Client: What is the target, and where does the binder sit on it?

Consultant: It is a PqqD family peptide modification chaperone from Actinomycetes, possibly just one domain of the protein. The site spans several strands, with adjoining loops and parts of helices.

Client: Here is the target sequence: MRLRDGVHAILTDTAGALLDERSGRWTHLSGTAAVALRLLLSTEERRQAIEEFAGRFAVPREQAEQDLLAVERGLTDRGLLAAPRRRGRRWWR

And here is the starting design, a 65-residue minibinder: SISLERLKEILEKLEEIYEDNINDEDFDWEKYFFVDEDEEFPASVLRAIIEILKEYIEEEEKEED

Modelled complex:
Amino acid sequence: MRLRDGVHAILTDTAGALLDERSGRWTHLSGTAAVALRLLLSTEERRQAIEEFAGRFAVPREQAEQDLLAVERGLTDRGLLAAPRRRGRRWWR
Amino acid sequence: SISLERLKEILEKLEEIYEDNINDEDFDWEKYFFVDEDEEFPASVLRAIIEILKEYIEEEEKEED
């Protein structure tokens, strides 16, 4: 997962803020959402991010996966993520 | 990516926006900030962002020393 060019993450131990320079708008992330984003940005594999999140917050792996997906969806809805590459039928070639 | 000097300038502007508009019930906060649908007090979102920037800047200045 990657942020779109022009989006800046300002992350502390307990919270986060995202600045979108294109729109000039901010997004606030509190509590576990900021930790989830830090893991999604810093971890090479999503499975590892899920396991680290689950361990840190003592929740089942399935709940951790849903929490990370919810953060990713929220960022997608705000247009803050880089577009995925290769979509649809062409990706398996 | 974003420089510490630019962040400090942004923080100063955000504090002005907050102080100037905290009592303006008609201020359009959503023009400047994504506000979640369940957020009842959008000015508190700006305050939270301001506090995050202050904390981040303080931590970055310690690491540069």
């Amino acid at each position: 997962m990657r942020l779109r060019d022009g989006v800046h993450a300002i992350l502390t131990d307990t919270a986060g803020a995202l600045l979108d320079e294109r729109s000039g708008r901010w997004t606030h992330l509190s509590g576990t959402a900021a930790v989830a984003l830090r893991l999604l940005l810093s971890t090479e594999e999503r499975r590892q991010a899920i396991e680290e999140f689950a361990g840190r917050f003592a929740v089942p792996r399935e709940q951790a996966e849903q929490d990370l997906l919810a953060v990713e969806r929220g960022l997608t809805d705000r247009g803050l993520l880089a577009a995925p590459r290769r979509r649809g039928r062409r990706w398996w070639r | 990516s974003i420089s510490l000097e630019r962040l400090k300038e942004i923080l100063e502007k955000l504090e002005e926006i907050y102080e100037d508009n905290i009592n303006d019930e008609d201020f359009d906060w959503e023009k400047y900030f994504f506000v979640d649908e369940d957020e009842e007090f959008p000015a508190s979102v700006l305050r939270a962002i301001i506090e995050i920037l202050k904390e981040y800047i303080e931590e970055e200045e310690k690491e540069e020393d």

What is the evidence for each mutant?

Consultant: The structures and all effects on binding are computed predictions, with no laboratory measurement behind them. Each mutant is built on the current lead, the best design so far, and compared with it.

Client: Take V45I. The binder's V45, in its second helix, only grazes target H28.

Consultant: The mutant comes out level in the prediction, so valine stays. I45 also just grazes H28, suggesting that the extra carbon adds little useful packing.

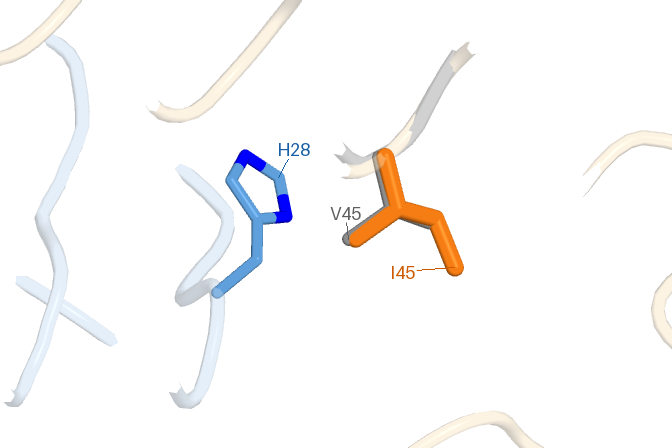
V45I beside target H28, with the old side chain gray, the new one orange and target residues blue. Here and below, any dashes link polar atoms that lie close in one sampled model; the text counts only contacts that most of the models share.

Client: R6, in the binder's first helix, forms a salt bridge with target E21. What does R6Y do?

Consultant: The prediction is about even, and the edit is dropped. Tyrosine makes only marginal contact with E21, so the salt bridge seems dispensable.

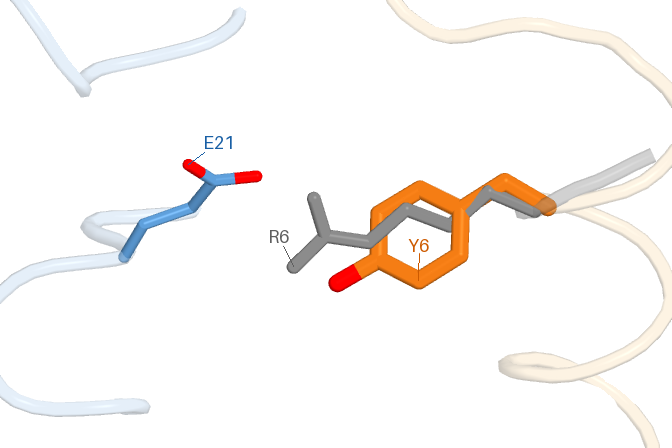
R6Y shown with target E21.

Client: And R6V, replacing that same partner of target E21?

Consultant: This one comes out ahead in the prediction and becomes the current lead. V6 has no lasting contact with the target, so the contacts don't explain the gain. Removing the charge is not a sufficient reason, since tyrosine does that too.

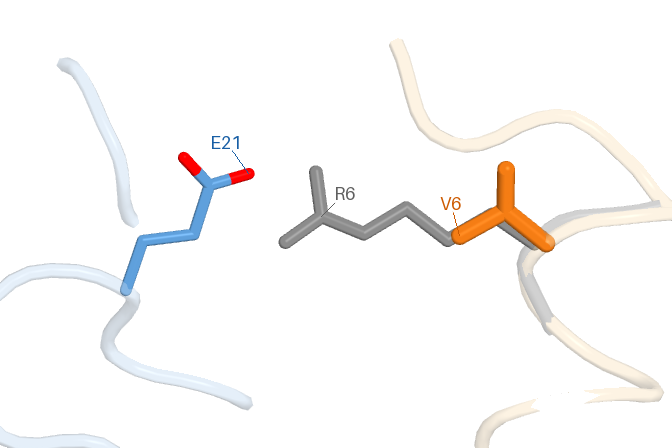
R6V shown with target E21.

Client: L53, in the binder's second helix, rests against target I10 and W26. How does L53E fare?

Consultant: It falls far behind in the prediction, and leucine stays. No reliable bound arrangement emerges. A likely reason is the cost of taking a charged carboxylate out of water and pressing it against nonpolar side chains.

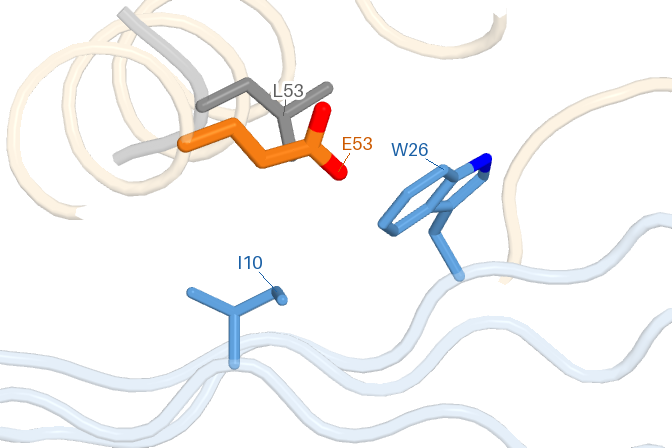
L53E with target I10 and W26.

Client: What about V35F? That binder loop valine has no regular partner on the target.

Consultant: It draws level and is not kept. F35 finds no partner either. Binder L7 loses contact with target I10, and binder D36 loses its salt bridge to target R78, at no evident net cost.

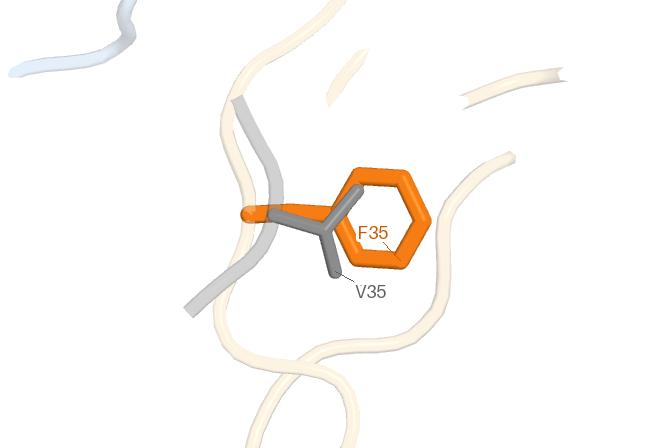
V35F, with no target residue near enough to draw.

Client: Binder I52, in the second helix, lies over target A15, G16 and A17. What happens with I52V?

Consultant: The prediction hardly moves, so the current lead stands. Valine covers the same residues, and binder E55 gains a hydrogen bond to target T14. A smaller branched side chain apparently serves just as well on this alanine and glycine surface.

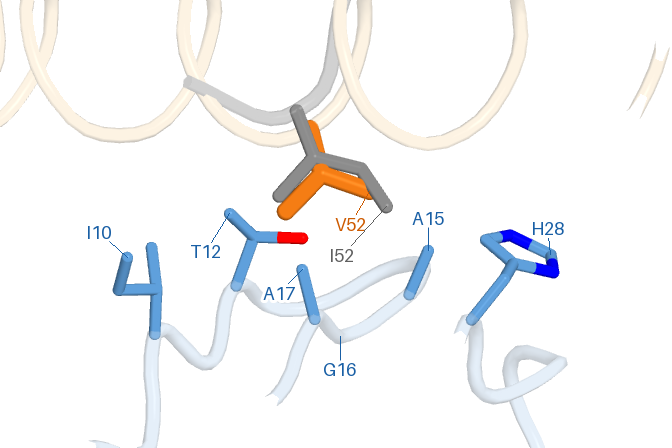
I52V with target I10, T12, A15, G16, A17 and H28.

Client: Consider I10W/Y32W/L53A/Y56W. Binder I10 leans on target W26, and binder Y32 pairs with its backbone. Binder L53 touches target I10 and W26, while binder Y56 touches target I10.

Consultant: Together they come out far behind, and none is kept. Binder W10 spreads over target L19, E21, G24 and W26, while W32 and W56 preserve their predecessors' contacts. A53 scarcely reaches target I10, and target H28 trades binder A48 for V45. Lost leucine packing or crowding by tryptophans could be responsible, but no edit is isolated.

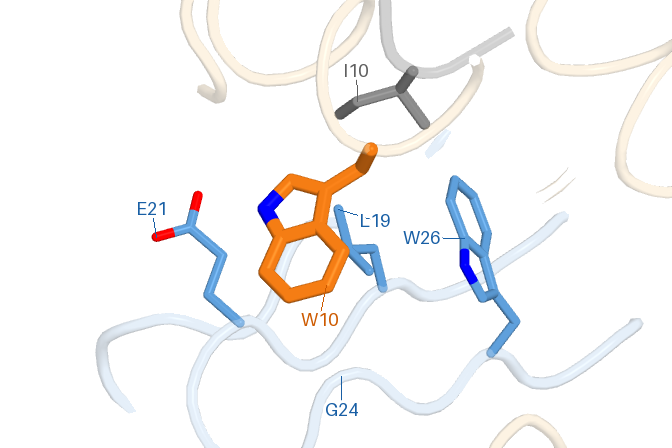
I10W with target L19, E21, G24 and W26.

Client: Back to binder I52, over target A15, G16 and A17. How about I52S?

Consultant: The prediction puts it far behind, and it is discarded. The binder cannot be placed with confidence. Since valine is tolerated, this position probably needs nonpolar bulk that small, polar serine lacks.

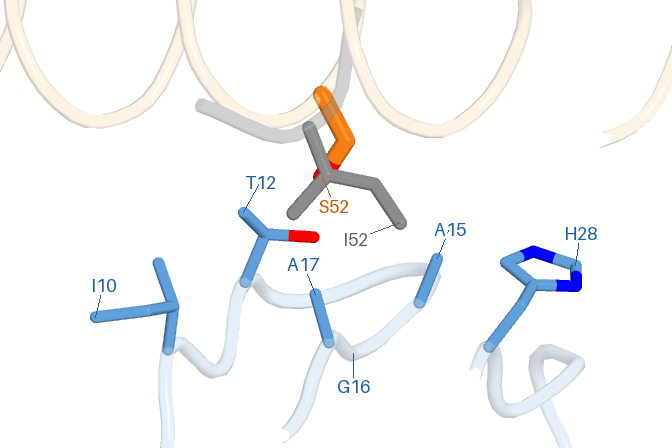
I52S laid onto the earlier design's pose, with target I10, T12, A15, G16, A17 and H28.

Client: What of Y32F/F33D/V35F/I52V? In the binder's strand, Y32 bonds to the backbone of target W26 and F33 packs against that residue. Binder V35 has no steady partner, and I52 covers target A15 through A17.

Consultant: This mutant comes out ahead in the prediction, and all four edits enter the current lead. F32 now packs against target W26. D33 makes backbone hydrogen bonds with target W26 and H28, plus a salt bridge to target R78. F35 nestles among target T27, L29, A33, V71, G74, L75 and R78, with its backbone bonding to H28 and R78. V52 covers target G16 and A17.

Binder K31 also pairs with the backbone of target W26, while binder F34 leaves target R25 and W26 for H28 and swaps its packing on R78 for a backbone hydrogen bond. The strand appears to slip by one residue, which would change which side chains face the target. V35F and I52V are each neutral alone, so the gain presumably needs one or both strand edits, perhaps working with F35.

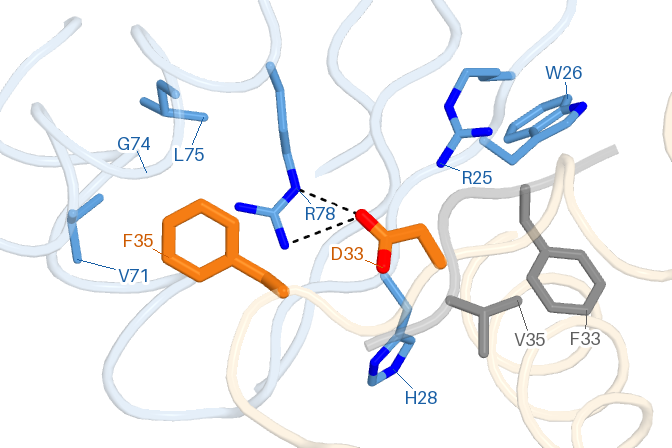
V35F and F33D, with the old binder laid onto the new pose, beside target R25, W26, H28, V71, G74, L75 and R78.

Client: Binder I49, in the second helix, sits against target W26 and H28. What does I49S give?

Consultant: It lands far behind in the prediction, so isoleucine remains. Serine still touches W26 and even hydrogen bonds to it, but loses H28. Binder V52 also lets go of target A17, and binder L53 of target W26. The new bond seems a poor exchange for a well-packed hydrophobic cluster.

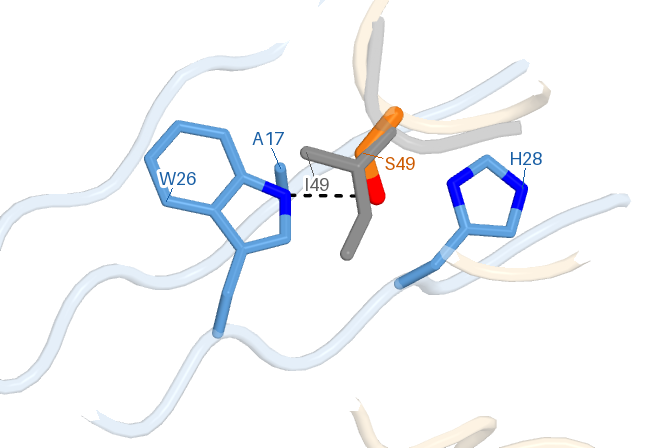
I49S with target A17, W26 and H28.

Client: And I10P, where the binder's first helix meets target W26?

Consultant: That comes out behind and is not kept. Proline still touches W26, so the cause may lie in the helix: proline has no backbone amide hydrogen and tends to distort helical turns.

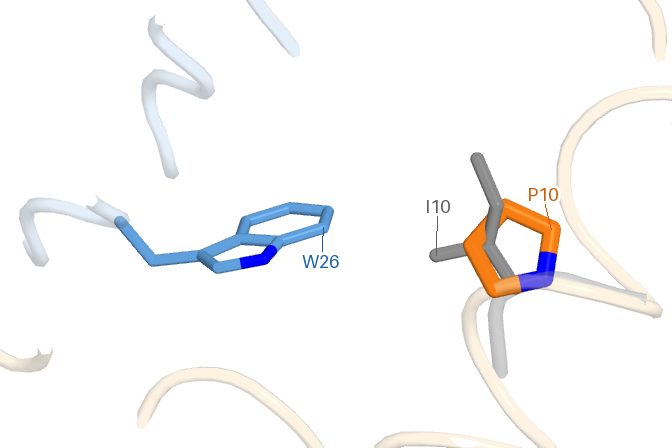
I10P beside target W26.

Client: Binder F34 now lies against target H28, and its backbone bonds to target R78. How does F34D do?

Consultant: It moves ahead in the prediction, giving a new current lead. D34 only brushes H28 and R78. Binder D33 gains packing on target T27, while F35 loses its backbone bond to target R78. The contacts offer no clear explanation, though aspartate may suit a position left more exposed by the strand's shift.

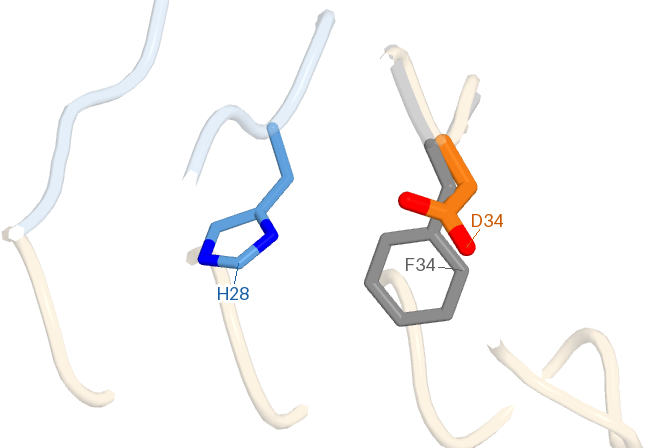
F34D beside target H28.

Client: W29 is in a binder loop, with no persistent target contact. What about W29F?

Consultant: The mutant comes out behind, so tryptophan stays. F29 has no persistent contact either, and the interface doesn't account for the loss. Tryptophan might support the binder's own fold.

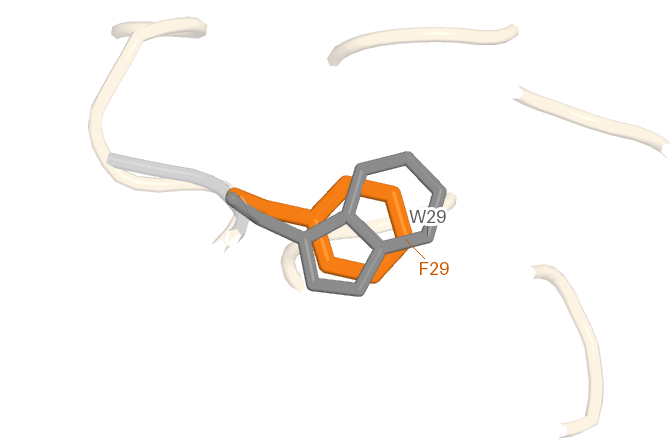
W29F, with no target residue within drawing range.

Client: Binder loop residue D36 hydrogen bonds to target S30, at both side chain and backbone. What does D36E change?

Consultant: The two designs are about level in the prediction, and aspartate is retained. Glutamate keeps the bond to the backbone, loses the other and packs against target L29, plausibly an even trade.

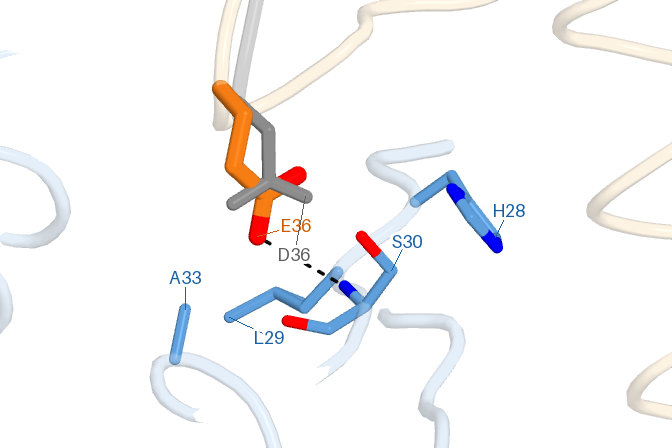
D36E with target H28, L29, S30 and A33.

Client: E51, in the binder's second helix, has no stable target contact. And E51D?

Consultant: Neither ahead nor behind, so it is not adopted. D51 likewise has no stable contact, and shortening an acid that doesn't engage the target probably matters little.

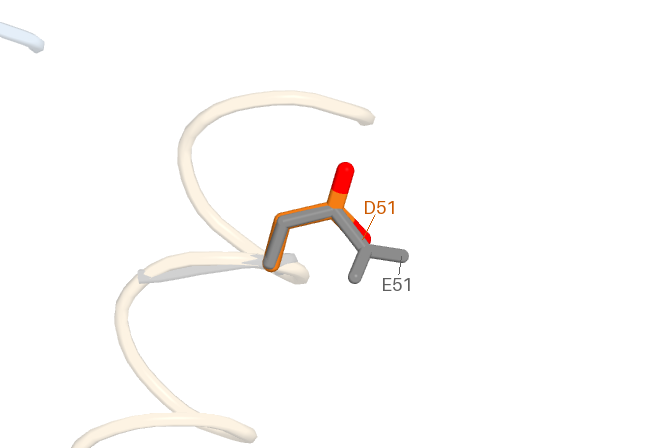
E51D, with no target residue close enough to show.

Client: The backbone of binder loop residue E30 hydrogen bonds to target R25. How does E30S compare?

Consultant: It roughly ties with the current lead, which keeps E30. The serine makes only glancing contact with R25, suggesting that the bond contributes little.

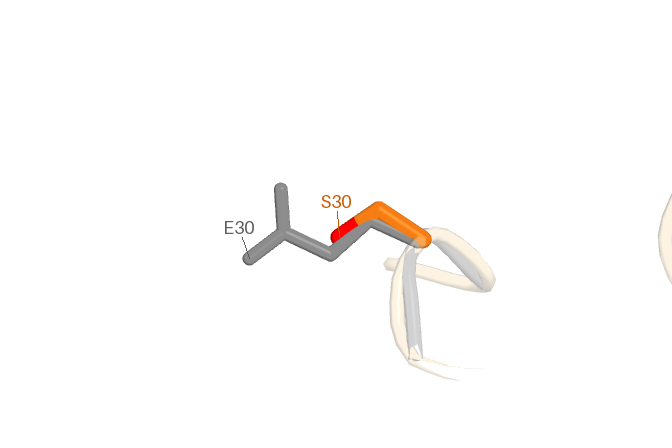
E30S, with no target residue drawn.

Client: Take E30K/F32M/E37R/I49L. Binder E30 has that bond to target R25, and F32 rests on target W26. Loop residue E37 skims target R78, and I49 touches target W26 and H28.

Consultant: The prediction leaves this mutant far behind, and all four edits are dropped. There is no dependable pose to read contacts from. The new positive charges might repel target R25 and R78, or the reshaped side chains might fit W26 poorly, but these effects can't be separated.

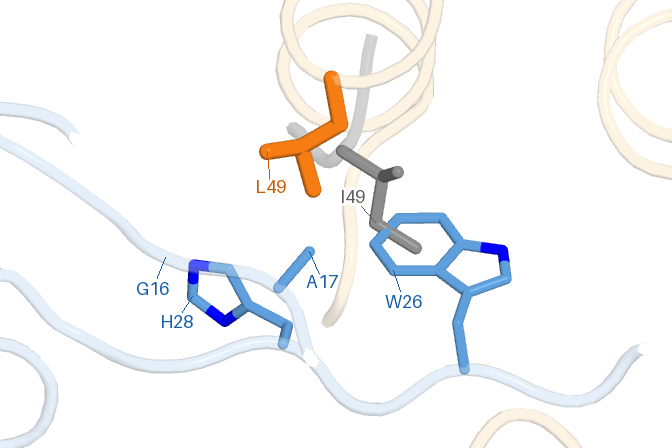
I49L with target G16, A17, W26 and H28.

Client: What about A43P? That alanine, in the binder's second helix, has no consistent target partner.

Consultant: It comes out level and is not carried forward. P43 has no partner either, though binder E37 gains a salt bridge to target R78. Proline is probably tolerated because it sits near the start of the helix, where its missing amide hydrogen matters less.

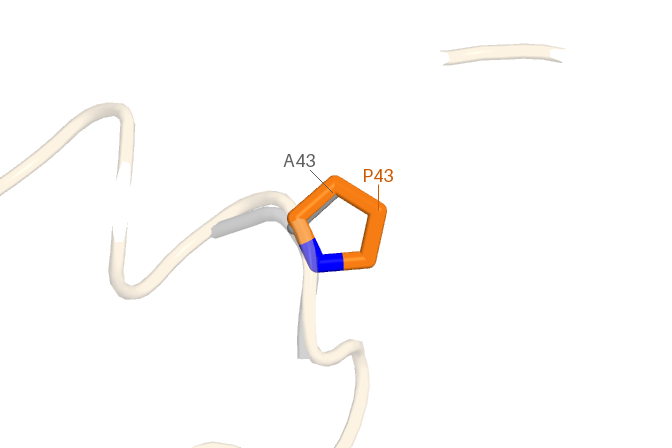
A43P, with no target residue near enough to show.

Client: Which design is best overall?

Consultant: The one carrying R6V/Y32F/F33D/F34D/V35F/I52V. It comes out far ahead of the start in the prediction, with a confidently modelled interface.

Its sequence is: SISLEVLKEILEKLEEIYEDNINDEDFDWEKFDDFDEDEEFPASVLRAIIEVLKEYIEEEEKEED

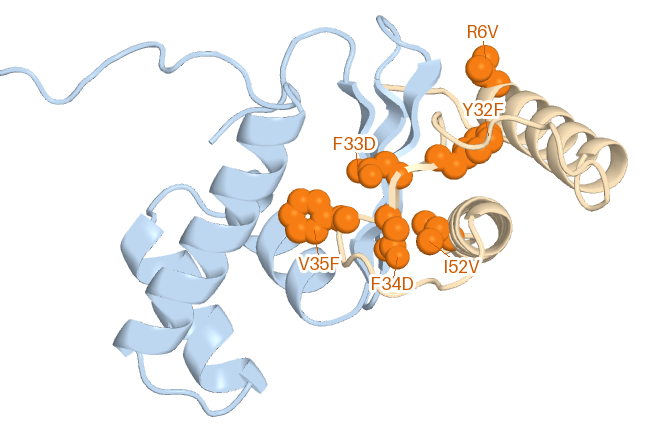
The whole final complex, with the target pale blue, the binder pale orange and side chains that differ from the start as orange spheres.

Client: So what does this target want from a binder?

Consultant: The predictions favor a strand paired with the backbone of target W26 and H28, here through binder K31, D33 and F35. In that arrangement, aromatic F32 lies on target W26, acidic D33 meets target R25 and R78, and F35 fills the pocket around target L29, V71 and L75. Those three side chains are supported as a set. Beside them, aspartate is preferred to phenylalanine at binder position 34.

They also favor hydrophobic helix faces over target W26, I10 and A15 through A17. Binder I49, L53 and either valine or isoleucine at 52 appear central, with further contacts from binder L7, I10, L14 and Y56. Binder V6 and W29 are favored too, for reasons the contacts don't reveal.

The predictions argue against serine at binder position 49 or 52, glutamate at 53 and proline at 10, and against both the tryptophan-rich combination and the one reversing two charges. Peripheral salt bridges and hydrogen bonds often come and go with little predicted effect, so the nonpolar packing and strand pairing look like the features to protect.